Designing a small binder for a ribonuclease P protein

The surface this binder covers is a sheet of strands, bordered by loops and a positively charged helix. It belongs to the protein component of ribonuclease P from Prevotellaceae. The starting design, an 86-residue minibinder, lays its third helix across the sheet and pairs a strand with the target on either side. All structures and outcomes here are model predictions, unverified by experiment.

Target sequence: MFPLRVVYLLTDQPDGDLQHVVPVKMMVSVSKRHFKRAVKRNRVKRQVREAYRQNKEIVVSSMADSPNRQLLLGFIWMSDELHDTDTVERSMQVLLKRVADKL

Starting binder: DEEEFLEFLLKNKNIKIFVDGKEIKPSELGEKAKEGSEESLAYRLAIAMLALFASSGGSSLSEEERRIIRRIFRAAAEALGISFDQ

Co-folded model of the target and the binder:
């Protein structure tokens, strides 16, 4: 969902103790190709991370019944432009719902 | 070699990888990641994510495996501009 793409990994053999495994982890990719200046890349990364934090329950709730599974999410910024917070949040919600439907 | 190591991890950890909602087979991952286009970024990110997963368990890795993981991370950081949040 523009301006974000999602890659995810799902495993039922998490690396580490099950007691200490965080069920869902995420990372954000913002390429130098889109923004030459690190300030803009870091601004986008913060915006995406905040959108995830506000909406992460969509996938966390789907993982609750499977304590031996781990989900790793990778979000990729696709735009050469900045976007407002509402646009990024709507994209995050769509992507997280799509991931949750596959869990 | 790097491709064999990644395929080994995918099989032994029962890892499924999804790009744009489509499951990607281990045999496809290395090939698609080598292309120098915007499309290949998702596959390169998948490889970096797999390497990070493998490195978090760290205690059983050989020195050669650690060197491969460090190379993957260096390439990913440069090409992808990634950062982590849990």
């Amino acid at each position: 969902m523009f301006p974000l793409r999602v890659v995810y990994l799902l495993t039922d053999q998490p690396d580490g103790d099950l007691q200490h495994v965080v069920p869902v982890k995420m990372m954000v990719s913002v390429s130098k190709r889109h923004f030459k200046r690190a300030v803009k890349r870091n601004r986008v990364k913060r915006q995406v991370r905040e959108a995830y934090r506000q909406n992460k329950e969509i996938v966390v709730s789907s993982m609750a019944d499977s304590p031996n599974r781990q989900l790793l999410l990778g979000f990729i910024w696709m735009s050469d432009e900045l976007h407002d917070t509402d646009t990024v949040e709507r994209s995050m919600q769509v992507l997280l719902k799509r991931v949750a439907d596959k869990l | 070699d790097e491709e064999e190591f990644l395929e080994f991890l995918l099989k032994n950890k029962n890892i499924k990888i999804f790009v744009d909602g489509k499951e990607i087979k281990p045999s496809e991952l290395g090939e698609k990641a080598k292309e120098g286009s915007e499309e290949s970024l998702a596959y390169r990110l998948a490889i970096a994510m797999l390497a990070l997963f493998a490195s978090s368990g760290g205690s059983s890795l050989s020195e050669e495996e650690r060197r491969i993981i460090r190379r993957i991370f260096r390439a990913a950081a440069e090409a992808l501009g990634i950062s982590f949040d849990q």

Trial 1 makes the change G81→D in a binder loop, where glycine offers only a backbone hydrogen bond to target K45. The result is a predicted gain and becomes the running best. Aspartate keeps that bond and forms salt bridges with target R41 and K45, so complementary charge is the likely reason.

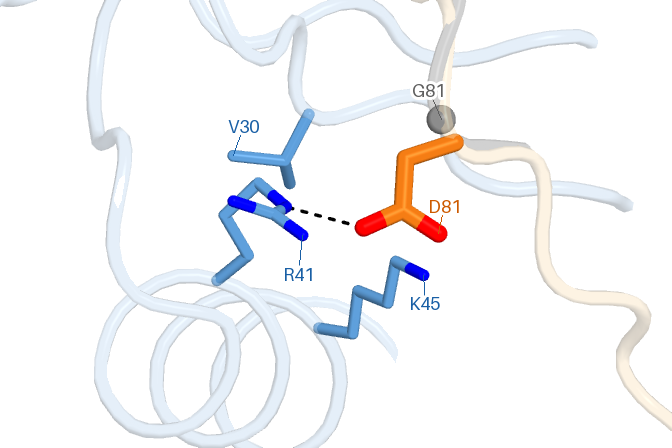
G81→D near target V30, R41 and K45, with the old side chain gray, the new one orange and target residues blue. Only one of the repeated predictions is pictured each time, with dashes for its possible hydrogen bonds; some don't hold up in repeat predictions, and the text doesn't count them.

Trial 2 combines N12→H, E38→R, L45→K and D81→N. Binder N12 grazes target Q13, E38 hydrogen-bonds to target R5 and H34, L45 rests on target G74 and I76, and D81 holds its salt bridges. This set is predicted to impair binding greatly. No reliable pose emerges. Removing acids and adding bases probably suits this positive surface poorly, though no single change can be blamed.

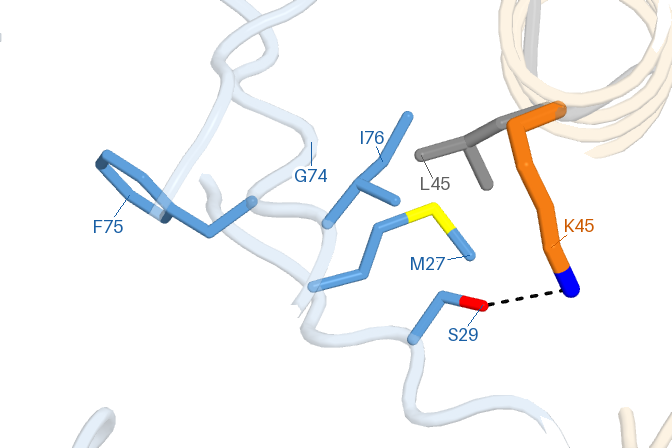
L45→K with target M27, S29, G74, F75 and I76.

Trial 3 tries N12→T, I17→V, G36→E and A54→S. Binder I17 lies against target L9, N12 and G36 brush target Q13 and R33, and A54 has no steady partner. The score is about level, and the running best stays. Valine still reaches L9 and the others remain peripheral, which may explain the tolerance.

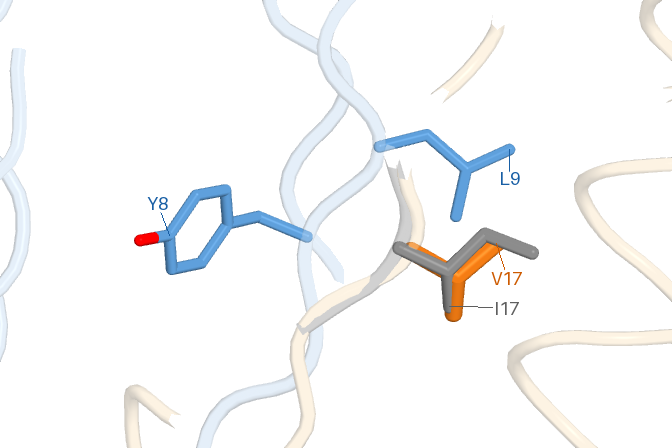
I17→V beside target Y8 and L9.

Trial 4 tests L41→Q in the binder's third helix, where leucine skims target S31, R33 and I76. The variant is inferior by the score. Glutamine hydrogen-bonds to R33 and contacts I76, but binder E38 loses its bond to target H34, among other shifts. The contacts give no clear cause.

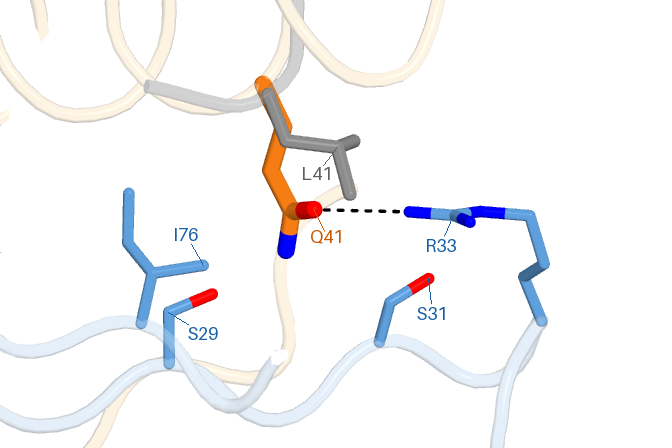
L41→Q among target S29, S31, R33 and I76.

Trial 5 joins L41→Q with K16→R and S83→E. Binder K16 and S83 pair through their backbones with target L10 and V28, and S83 also touches target K45 and R49. A weaker binder is expected. Both pairings persist and E83 makes a salt bridge to R49, while Q41 only skims the target. L41→Q, already unfavorable alone, could account for the loss.

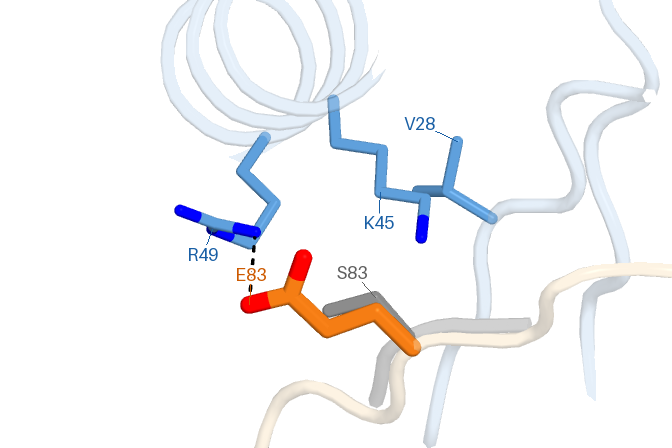
S83→E with target V28, K45 and R49.

Trial 6 makes F18→Y, D20→V, E39→S and D81→E. Binder F18 lies along target Y8, D20 and E39 form salt bridges with target R5, and D81 with target R41 and K45. The outcome is a large predicted loss. Y18 keeps its contacts and E81 bridges target K32 and R41, but both bridges to R5 vanish, along with position 20's backbone pairing to target V6. Losing that anchor is a plausible cause.

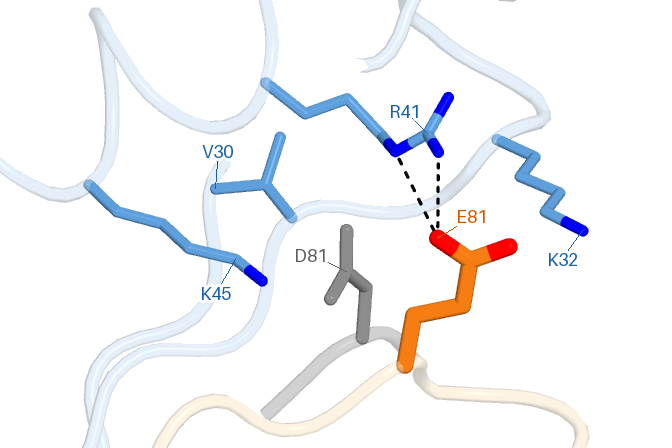
D81→E with target V30, K32, R41 and K45.

Trial 7 brings I17→N, D20→N and F53→M. Binder I17 covers target L9, D20 holds target R5 and V6, and F53 rests on target T11 and D15. These changes are expected to reduce affinity sharply. M53 reaches target L9, T11 and L72, but the R5 salt bridges and V6 pairing disappear again. Placing polar asparagine against greasy L9 may add to the cost.

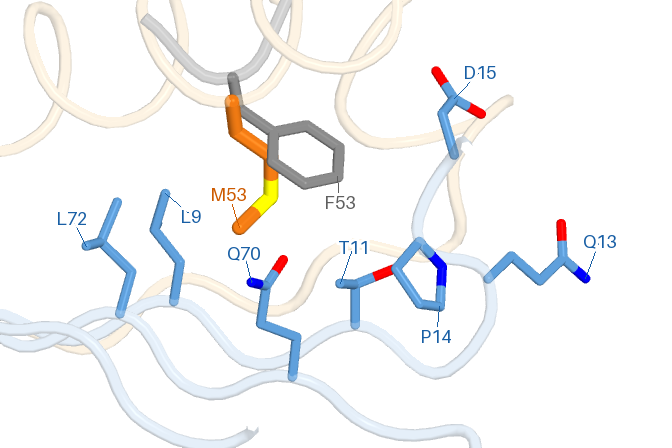
F53→M with target L9, T11, Q13, P14, D15, Q70 and L72.

Trial 8 combines D20→E, L45→M, A46→L and F84→V. Binder D20 grips target R5 and V6, L45 sits on target G74 and I76, A46 hardly reaches target V7, and F84 contacts target M27. The design is superior by the score, and all four changes carry forward. E20 preserves the salt bridge and pairing, and V84 still meets M27. M45 spreads across target V7, M27, S29, G74 and I76, while L46 settles on V7. Fuller hydrophobic coverage of the sheet probably helps, though the credit cannot be divided.

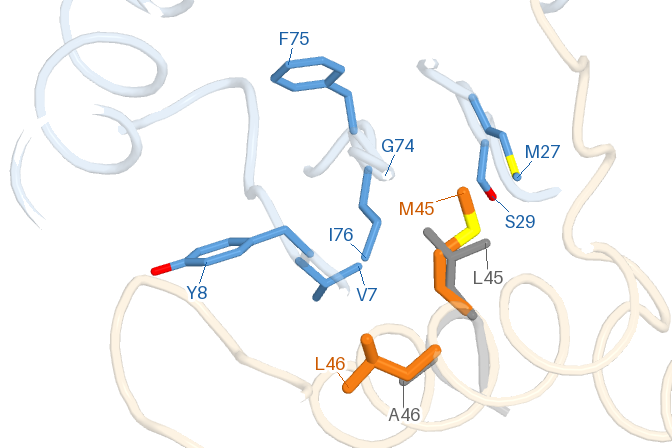
L45→M and A46→L over target V7, Y8, M27, S29, G74, F75 and I76.

Trial 9 changes only F18→N, on the binder's first strand, where phenylalanine lies against target Y8 and the backbones pair. The predicted loss is large. Asparagine keeps both kinds of contact, so these alone do not explain it. The ring may cover Y8 better, or help the binder's strand hold its shape.

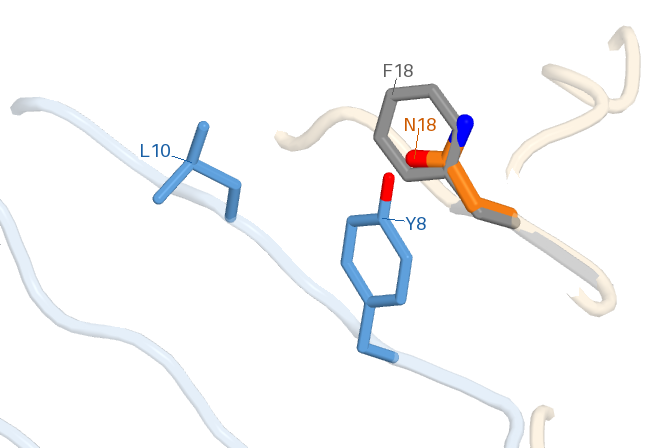
F18→N beside target Y8 and L10.

Trial 10 tries E20→A, M45→E, L52→Y and L80→A. Binder E20 holds target R5 and V6, M45 covers the sheet, L52 touches target M27, and L80's backbone bonds to target S29 and V30. This variant is expected to be a far weaker binder. The model cannot place it with confidence. As in trial 2, a charge at position 45 would face largely nonpolar surface, one possible cause alongside the missing acid at 20.

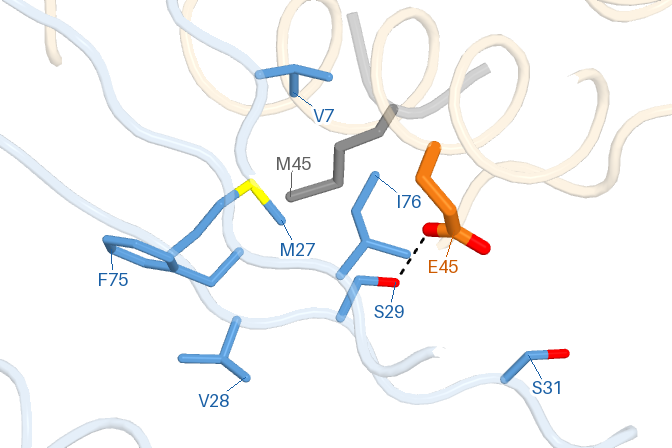
M45→E with target V7, M27, V28, S29, S31, F75 and I76.

Trial 11 makes K16→Y, E39→D and I82→V. Binder K16 pairs with target L10, E39 bridges to target R5, and I82 lightly touches target M27, V28, S29 and K45. By the score, the design is far inferior. The pairing and bridge survive, and V82 rests on M27. Some contacts with target D12, D15 and L72 fade elsewhere, but the size of the drop is unexplained.

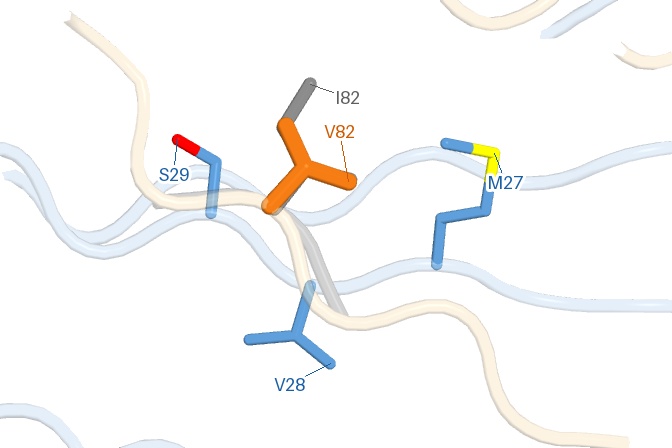
I82→V near target M27, V28 and S29.

Trial 12 introduces I17→P, A79→E and D81→G. Binder I17 contacts target L9, A79 makes backbone bonds to target S31 and K32, and D81 pairs its charge with target R41 and K45. Together they are predicted to impair binding. Proline slips away from L9, E79 loses those backbone bonds, and glycine gives up the salt bridges won in trial 1. Any of these could contribute.

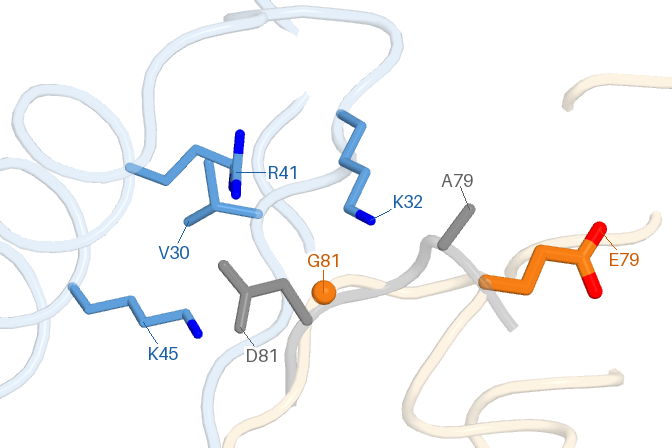
D81→G and A79→E with target V30, K32, R41 and K45.

Trial 13 returns to L41→Q, now on the running best from trial 8, where leucine still skims target S31, R33 and I76. Predicted binding is essentially unchanged, and leucine stays. Glutamine again bonds to R33 while binder E38 lets go of target H34. Since similar contacts accompanied a loss in trial 4, the effect seems to depend on the surrounding design.

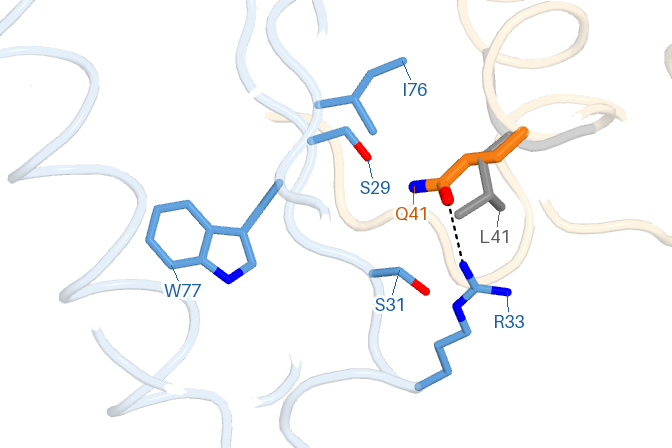
L41→Q with target S29, S31, R33, I76 and W77.

Trial 14 isolates K16→R, at a binder position that meets target L10 through its backbone. The score hardly moves, and the change is not kept. Arginine preserves the pairing and charge and adds no contact, which probably makes it an even swap.

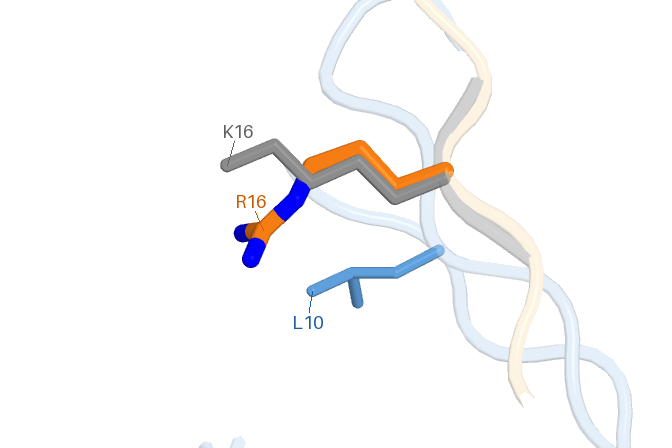
K16→R beside target L10.

Trial 15 combines N14→P, F18→V, D81→G and S83→V. Binder N14 hydrogen-bonds to target D12, F18 lies on target Y8, D81 bridges target R41 and K45, and S83 bonds to target V28 and K45. Expected affinity falls steeply. There is no dependable pose to inspect, but removing F18 was costly in trial 9, and the benefit of D81 is presumably lost too.

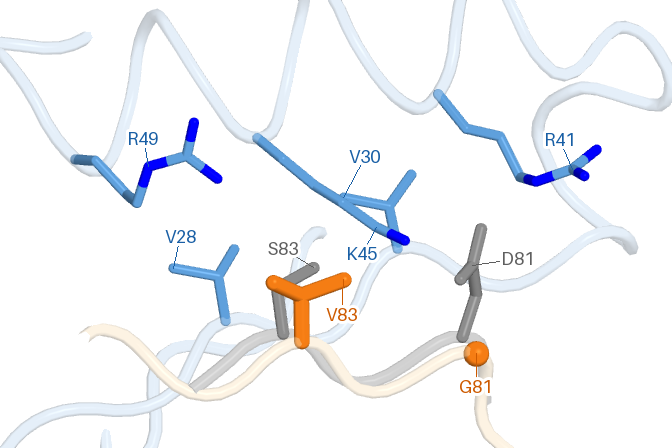
D81→G and S83→V with target V28, V30, R41, K45 and R49.

Trial 16 tests A42→V in the binder's third helix, where alanine falls just short of target R5, V7 and I76. There is no clear predicted gain or loss, so the running best stands. Valine reaches R5 and V7, but contacts with target L9 and P14 lapse elsewhere, perhaps offsetting the added packing.

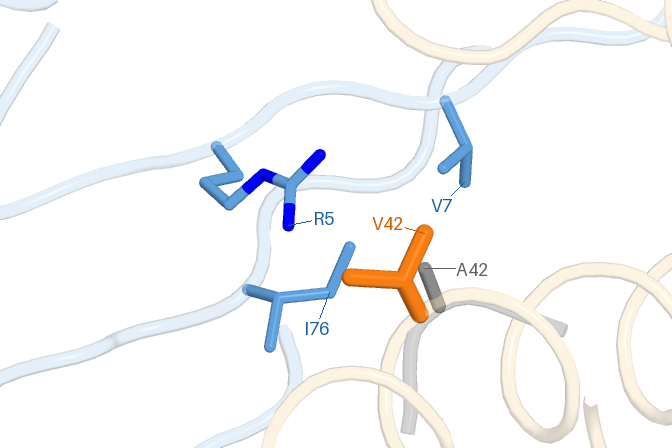
A42→V facing target R5, V7 and I76.

Trial 17 makes V19→I, A42→L and S83→E. Binder V19 touches target V7, A42 has little contact, and S83 bonds to target V28 and K45. The combination is expected to enhance affinity and becomes the running best. I19 stays on V7, L42 reaches target R5, V7 and I76, and E83 keeps the V28 pairing while forming a salt bridge to target R49. Packing and charge may both help, although S83→E also appeared in the losing trial 5 and is never tested alone.

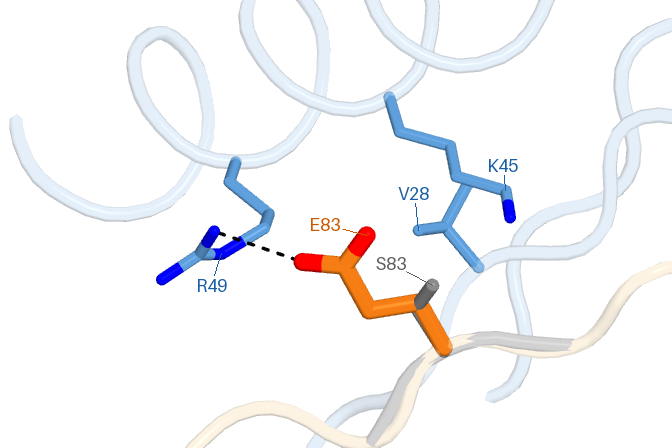
S83→E alongside target V28, K45 and R49.

The best design overall comes from trial 17 and carries V19→I, D20→E, A42→L, L45→M, A46→L, G81→D, S83→E and F84→V. It is far superior to the start by the score, and its interface is modelled with confidence.

Final binder: DEEEFLEFLLKNKNIKIFIEGKEIKPSELGEKAKEGSEESLLYRMLIAMLALFASSGGSSLSEEERRIIRRIFRAAAEALDIEVDQ

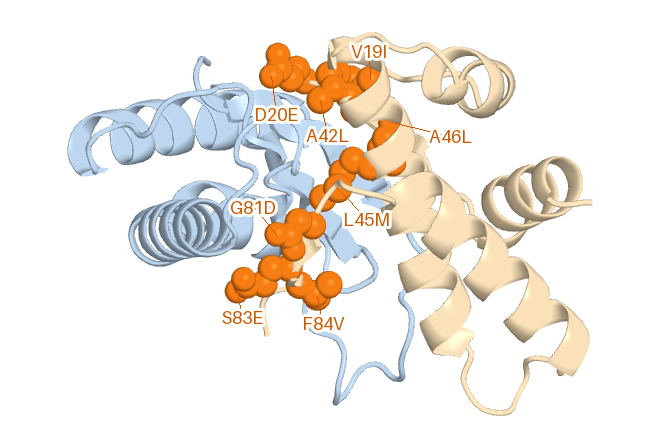
The final complex, with the target pale blue, the binder pale orange and side chains that differ from the start as orange spheres.

For this target, the predictions favor a hydrophobic center flanked by paired strands and acidic side chains. Binder positions 42, 45, 46 and 49 suit leucine or methionine, covering the sheet around target V7, L9, M27 and I76. The first strand does well with a nonpolar residue at 17 and phenylalanine at 18, against target L9 and Y8. The second pairs with target M26 and V28.

Around that center, the predictions favor acids at binder 20 and 39 for target R5, aspartate at 81 for target R41 and K45, and, less certainly, glutamate at 83 for target R49. Of these, only D81 has its benefit shown by a single change. The predictions argue against asparagine at 18 and, on evidence from combined changes, against a charge at 45, proline in the first strand, or removing the acids at 20 and 81.